Our target is YunB, a sporulation protein from Eubacteriales bacteria. The site is an exposed strand and the surface beside it, where a 76-residue minibinder lays two helices.

Target sequence: PAVMKIAEEKLKREATDIIHETALDIYSNEFDYSDMIIIEKDNDGNITMLRADTVKLNYLSSKLVLASNDKIEELQEVGLDVPLGYMSENIVIHNLGPKINIKMNQIGNITSSYESVFESAGINQTRHKIYLNVNMRMKVVIPLNSKDVEIACQIPISETIIVGKIPNTAIELNRP

Starting binder: SKEQRRRLRAAFDQFPEDVAQAMEDFMEEVARILAGQTGPGVTEETFAKLLKAQDDFHAENKRLEEELEEEVAAIQ

Predicted complex (target, then binder):
Amino acid sequence: PAVMKIAEEKLKREATDIIHETALDIYSNEFDYSDMIIIEKDNDGNITMLRADTVKLNYLSSKLVLASNDKIEELQEVGLDVPLGYMSENIVIHNLGPKINIKMNQIGNITSSYESVFESAGINQTRHKIYLNVNMRMKVVIPLNSKDVEIACQIPISETIIVGKIPNTAIELNRP
Amino acid sequence: SKEQRRRLRAAFDQFPEDVAQAMEDFMEEVARILAGQTGPGVTEETFAKLLKAQDDFHAENKRLEEELEEEVAAIQ
């Protein structure tokens, strides 16, 4: 009971860290997130086209899933050693005692999907955020017990401020 | 079987393209909503239209996932 809860929390954190570190690695080595959304405007500032760079988005999601899966497979093979003291309510002894190996088995595939969020950013502005949601399920295994656990990570991909066109006071002075 | 593996590969190759198309359609709708606004700023009405388009985009993604799951099940 308490052992399973601690094992679950520890493995969730390790898996989440793997996913986030993999995303950071891809960002620093392969992509600039600022190029994910393409905005085209006319000479008056009107948006004529708003497009996601779908090739980059697909590559990012595929690369993240594959690289994360490789690291998750390593975690499955080795497991996670947790000191027996971790099972105590006394935080002072958490790092003491012999280690217990906690295992996980991934259930199904790691999946990803994009999520869009619009937020008001003022009278003339809205903020548009795109996230990559990465989901996986796993079975946490300890001696004599196991539990199915879901892991969900949200990776920020793009943040754009969208400004609606407003006439400035000079536009309607009947042109010189 | 070899034929089953080929059909599965094709389905998984097609899915990212379908999702990319849904994203493109969504972005075009957002652009139309913003271009259709003639008043100052992003109004509550415009914001509501953006949220509706967003909901439709999320629903389309879910539909595509369900279709993939059904296709995979039918191949097996």
């Amino acid at each position: 009971p308490a052992v399973m809860k601690i094992a679950e929390e520890k493995l969730k954190r390790e898996a989440t860290d793997i996913i986030h570190e993999t995303a950071l690695d891809i960002y620093s080595n392969e992509f600039d997130y600022s190029d994910m959304i393409i905005i085209e405007k006319d000479n008056d500032g009107n948006i004529t086209m708003l497009r996601a760079d779908t090739v980059k988005l697909n590559y990012l999601s595929s690369k993240l899933v594959l690289a994360s899966n490789d690291k998750i497979e390593e975690l499955q093979e080795v497991g996670l050693d947790v000191p027996l003291g971790y099972m105590s309510e006394n935080i002072v002894i958490h790092n003491l005692g012999p280690k217990i190996n906690i295992k996980m088995n991934q259930i199904g595939n790691i999946t990803s999907s994009y999520e869009s969020v619009f937020e008001s950013a003022g009278i003339n502005q809205t903020r548009h955020k795109i996230y990559l949601n990465v989901n996986m399920r796993m079975k946490v295994v300890i001696p004599l017990n196991s539990k199915d656990v879901e892991i969900a990570c949200q990776i920020p991909i793009s943040e754009t401020i969208i400004v609606g066109k407003i006439p400035n006071t000079a536009i309607e002075l009947n042109r010189p | 079987s070899k034929e089953q593996r080929r059909r599965l590969r094709a389905a998984f190759d097609q899915f990212p393209e379908d999702v990319a198309q849904a994203m493109e359609d969504f972005m075009e709708e957002v652009a139309r909503i913003l271009a259709g606004q003639t008043g100052p700023g992003v109004t509550e009405e415009t914001f509501a239209k953006l949220l509706k388009a967003q909901d439709d985009f999320h629903a389309e993604n879910k539909r595509l996932e369900e279709e993939l799951e059904e296709e995979v099940a039918a191949i097996q």

Every structure and effect we discuss comes from computational prediction rather than measurement. Mutations are always in the binder, and the partners they touch belong to the target.

We begin with A20L, F47Y and Q54P. Binder Ala20 rests on target Thr54, Phe47 on Phe118 and Glu119, and Gln54 hydrogen-bonds to Ser116 and the backbone of Val117 and Phe118. In the prediction, this set seems to hurt binding badly. No reliable pose emerges. Proline cannot make glutamine's bonds and may distort the second helix, though the other mutations could contribute.

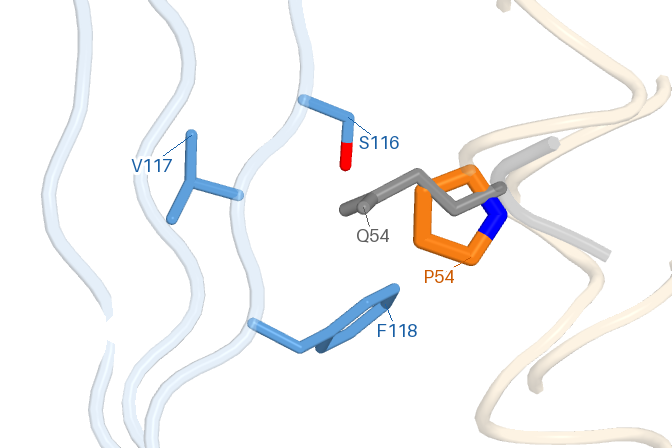
Q54P beside target Ser116, Val117 and Phe118, with the old side chain gray, the new one orange and target residues blue. The close-ups each come from a single predicted structure, whose polar contacts are dashed; the text counts only contacts that most of the models share.

Round two tries E28K, A31E and L51F. Binder Ala31 packs against target Leu50, which Glu28 grazes, and Leu51 brushes Phe118. The variant is predicted to engage the target far less strongly than the starting design. Its placement is uncertain; perhaps a glutamate is unwelcome against that nonpolar leucine.

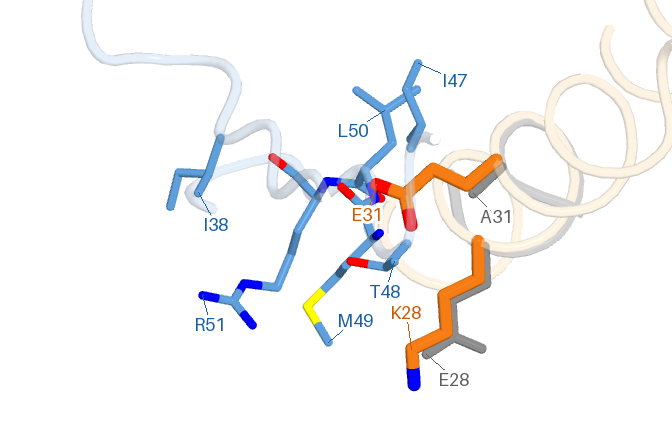
A31E and E28K near target Met49, Leu50 and Arg51.

Next come L8E, P40D and F57Y. Binder Leu8 has no steady partner, loop residue Pro40 skims target Asn124, Lys165 and Ile166, and Phe57 lies on Ser116. For predicted binding, these presumably make the binder superior to the starting design. Tyr57 keeps its packing and adds contact with Tyr114, including a hydrogen bond to its backbone. Asp40 takes over Gly41's backbone bond to Asn124, while Glu8 finds no partner. The new hydroxyl is a plausible contributor, and we carry all three forward.

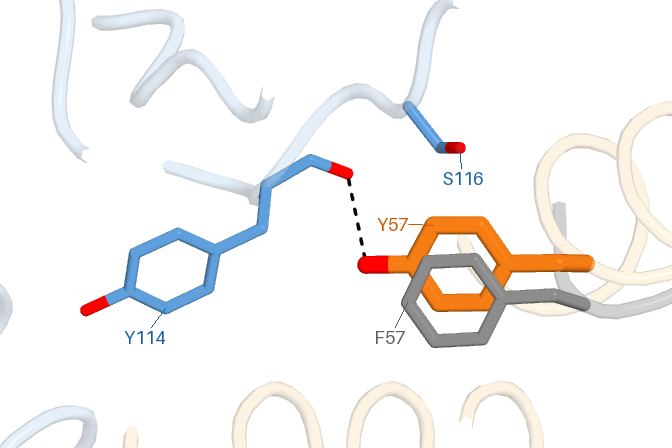
F57Y with target Tyr114 and Ser116.

Round four brings A20G, F26L and D40V. Binder Ala20 now sits on target Asn58, Phe26 covers Ser116 and Phe118, and Asp40 has its bond to Asn124. The modelled effect is a large loss of binding, with no dependable pose. Glycine may loosen the first helix, and leucine offers less surface than an aromatic ring.

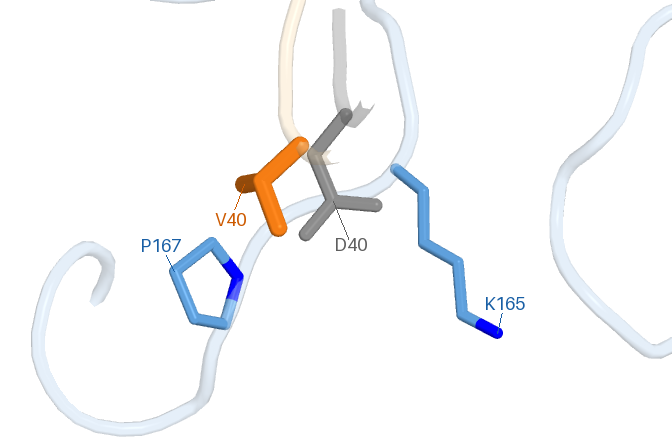
D40V near target Lys165 and Pro167.

Now take L51Y, Q54D and E65Q. Binder Gln54 bonds to the target strand, while Leu51 and Glu65 only brush Phe118 and Ser113. This variant is expected to engage far more weakly than the best design so far, and it has no clear placement. Aspartate is shorter than glutamine and lacks its hydrogen-bond donor, which could explain the loss.

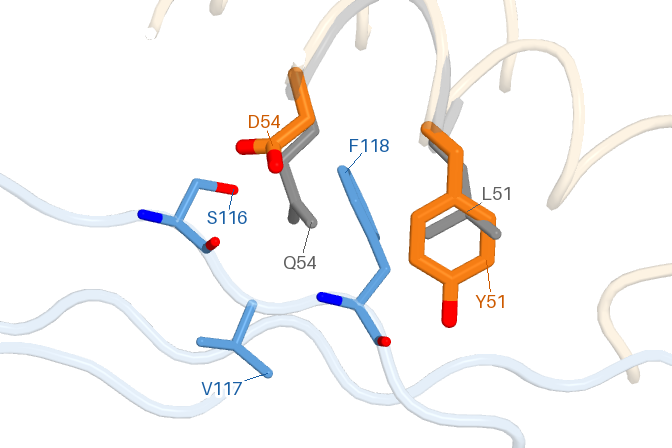
Q54D and L51Y beside target Ser116, Val117 and Phe118.

Round six combines P16N, E28D and E44D. Binder Pro16, in the first helix, grazes target Asn58, Ser61 and Ser62; neither glutamate has a steady partner. By the prediction, these make the binder far superior to the best design so far. The pose shifts, and Asn16 bonds to the backbone of Ile110 and Ser112 while packing on Thr111. Binder Arg9 and Asp13 reach Asn109, and Phe12 reaches Arg137, although some packing elsewhere is lost. Asp28 merely brushes Ala52, and Asp44 stays free. Trading proline for an amide probably regularizes the helix and anchors it to exposed target backbone. We keep all three.

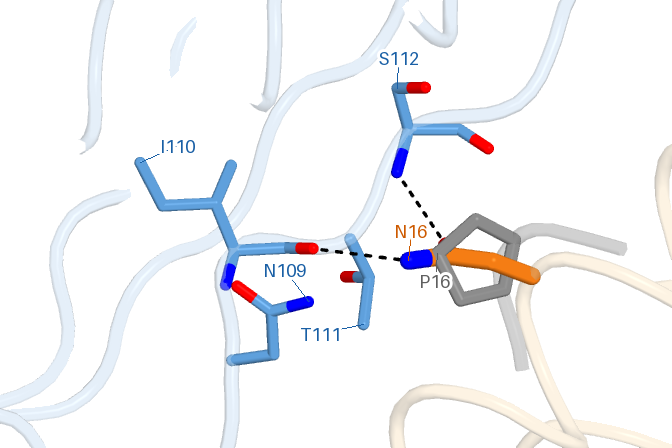
P16N with target Asn109 through Ser112, the old binder laid onto the new pose.

Then we have N16Q, G41A and H58Q. Binder Asn16 makes the bonds just described, Gly41 skims target Asn124, and His58 bonds to the Ser116 backbone. The computed result is that they seem to hurt binding. Gln16 holds Ser112 but releases Ile110, Gln58 loses its bond, and Ala41 packs on Asn124. The new contacts of Arg9, Phe12 and Asp13 also go. One extra methylene at position 16 may be enough to misalign this stretch.

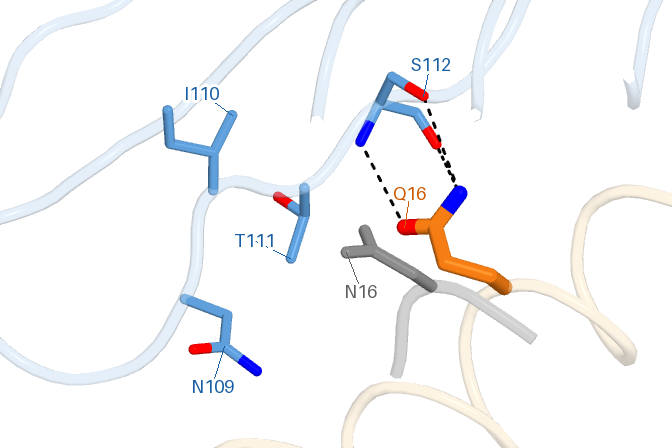
N16Q with target Asn109 through Ser112.

Round eight tests E8F, L50M and E69Y. Binder Glu8 grazes target Ile107 and Gly108, Leu50 packs on Phe118, and Glu69 forms a salt bridge with Arg137. Predicted engagement is much weaker than for the best design so far, and the pose is unresolved. Tyrosine cannot supply the charge pair, and flexible methionine may fit Phe118 less snugly.

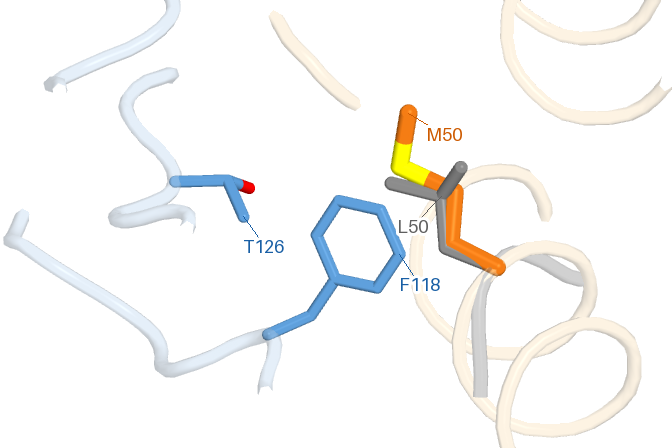
L50M near target Phe118 and Thr126.

Consider N16A, D28E and Y57F. Binder Asn16 and Tyr57 both bond to target backbone, and Asp28 brushes Ala52. As modelled, these leave the binder far inferior to the best design so far. The pose moves: Ala16 settles on Asn58, Glu28 grazes target Leu50, and Phe57 packs on Tyr114 and Ser116 without a hydrogen bond. Binder Phe12 leaves Gly108 and Thr111 for Val65. Packing apparently cannot replace the polar anchors, though we cannot say which matters more.

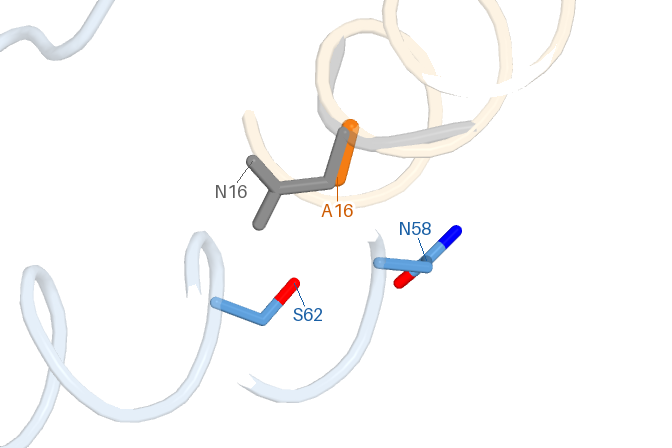
N16A near target Asn58 and Ser62, the old binder laid onto the new pose.

Round ten makes A20Y, G41Q and Q54V. Binder Ala20 packs on target Asn58 and bonds to it through its backbone, Gly41 skims Asn124, and Gln54 grips the strand. This combination seems very harmful to predicted binding, leaving no trustworthy pose. Valine lacks glutamine's bonding groups, and tyrosine may crowd Asn58.

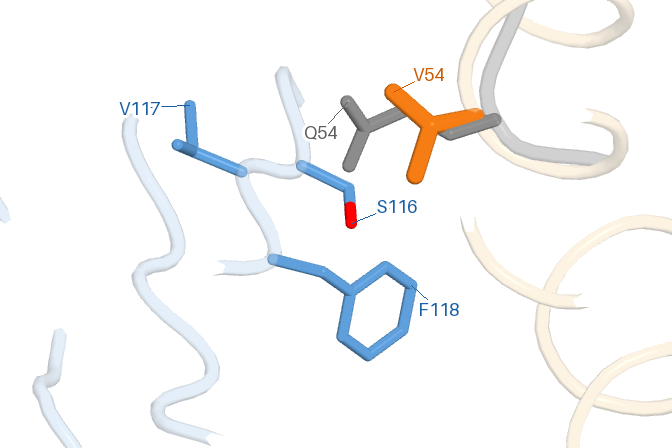
Q54V beside target Ser116, Val117 and Phe118.

We turn to R9T, M23Q and H58R. Binder Arg9 lies on target Asn109, Met23 against Leu57 and Tyr114, and His58 bonds to the Ser116 backbone. The variant is computed to engage far less strongly than the best design so far. With no settled pose, we can only suspect that polar glutamine suits methionine's hydrophobic neighbors poorly.

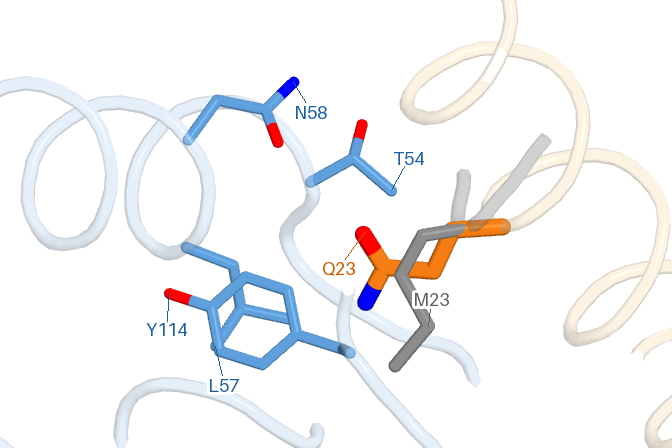
M23Q among target Thr54, Leu57, Asn58 and Tyr114.

Round twelve takes R9Y, F15Q and N16I. Binder Arg9 touches target Asn109, Phe15 packs on Thr111, and Asn16 bonds to Ile110 and Ser112. In predicted binding, the result falls far below the best design so far. Tyr9 has no steady partner, Gln15 only brushes Ser112, and Ile16 grazes the target helix around Asn58. New hydrogen bonds from binder Glu24 and Asn61 apparently cannot compensate. Again, losing Asn16 coincides with losing contacts at Asn109.

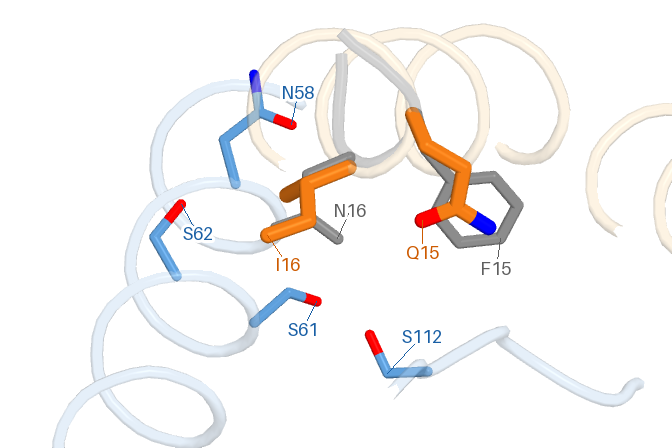
N16I and F15Q near target Asn58, Ser61, Ser62 and Ser112, the old binder laid onto the new pose.

Next are F15Y, T38D and G41E. Binder Phe15 rests on target Thr111; in the loop, Thr38 has no steady partner and Gly41 skims Asn124, Gly164 and Lys165. These seem to damage modelled binding severely, and no convincing pose appears. The contacts offer little explanation, though the loop may need glycine's flexibility.

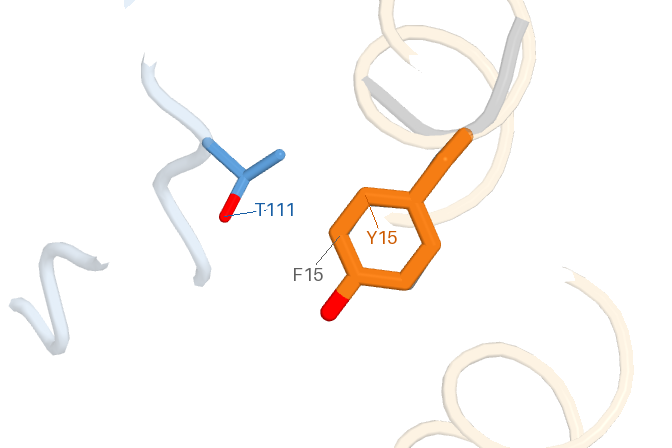
F15Y beside target Thr111.

Round fourteen introduces L34N, L51N and Q54L. Binder Leu34 packs on target Leu50 and Ile162, Leu51 brushes Phe118, and Gln54 bonds to the strand. We get much weaker predicted engagement than with the best design so far, and no assured placement. The mutations put a polar group on a greasy patch and a greasy group against polar backbone, and either could be costly.

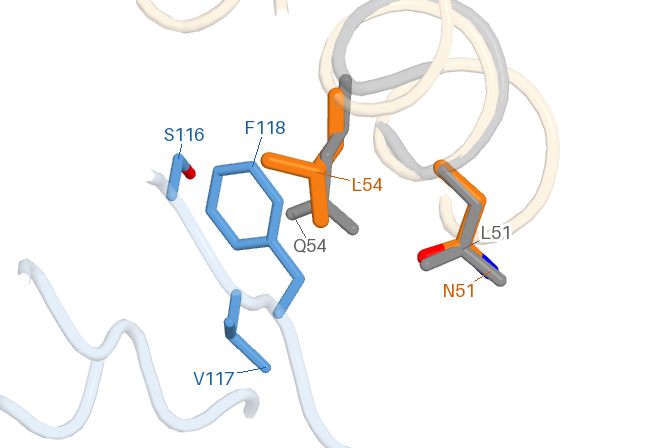
Q54L and L51N beside target Ser116, Val117 and Phe118.

Now F12D, F26I and D40N. Binder Phe12 spreads over target Gly108, Asn109, Thr111 and Arg137, Phe26 covers Ser116 and Phe118, and Asp40 lies against Lys165. The prediction makes this binder far inferior to the best design so far, without a credible pose. Removing two broad rings probably costs packing, and Asn40 gives up a negative charge beside lysine.

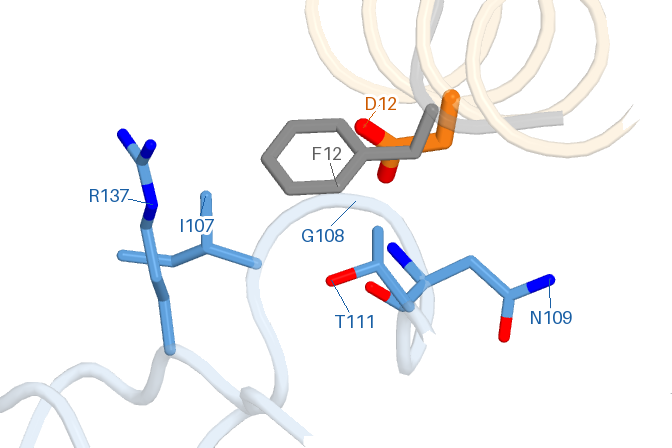
F12D near target Gly108, Asn109, Thr111 and Arg137.

Round sixteen applies R9Q, A35M and L50V. Binder Arg9 packs on target Asn109, Ala35 grazes target Leu50, and the binder's own Leu50 packs on Phe118. Together they seem to hurt predicted binding greatly. In a shifted pose, Gln9 bonds to Asn109 and Met35 reaches Thr48, but Val50 hardly meets Phe118. Binder Phe12 and Asp13 both release Asn109. The new contacts presumably do not repay those lost.

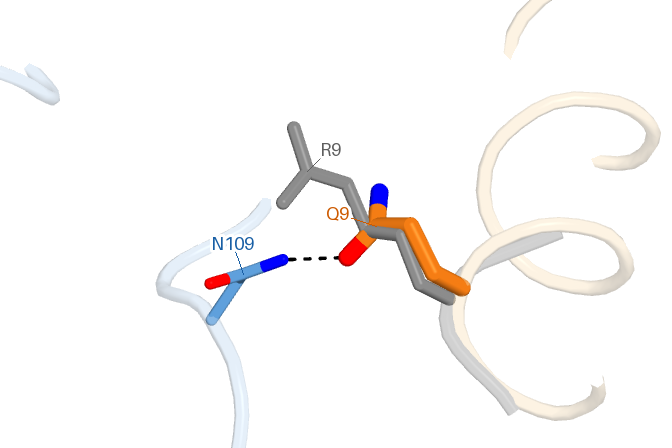
R9Q beside target Asn109, the old binder laid onto the new pose.

The best design overall is therefore the one from round six, carrying L8E, P16N, E28D, P40D, E44D and F57Y. It is predicted to bind far better than the start, with a confidently modelled interface.

Final binder: SKEQRRRERAAFDQFNEDVAQAMEDFMDEVARILAGQTGDGVTDETFAKLLKAQDDYHAENKRLEEELEEEVAAIQ

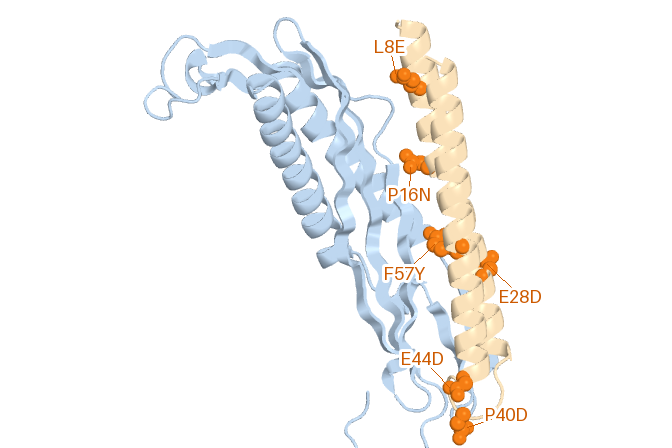
The final complex, target pale blue and binder pale orange, with side chains that differ from the start as orange spheres.

So what does YunB want? Because mutations came in groups, individual roles remain inferences. The predictions favor side chains that hydrogen-bond to the target's exposed backbone from Ile110 to Phe118: a short amide at binder Asn16, a longer one at Gln54, the hydroxyl of Tyr57 and the ring of His58. They favor hydrophobic cover for target Phe118 from binder Phe26, Val30, Phe47 and Leu50, with Met23, Met27 and Leu34 on neighboring nonpolar patches. Binder Phe12 and Phe15 supply rings against target Thr111, Arg9 and Asp13 meet Asn109, and Glu69 offers a negative charge to Arg137.

The predictions argue against replacing Asn16 or Gln54, shrinking the aromatic rings, putting polar groups on hydrophobic patches, or enlarging Ala20, Ala31 and Gly41.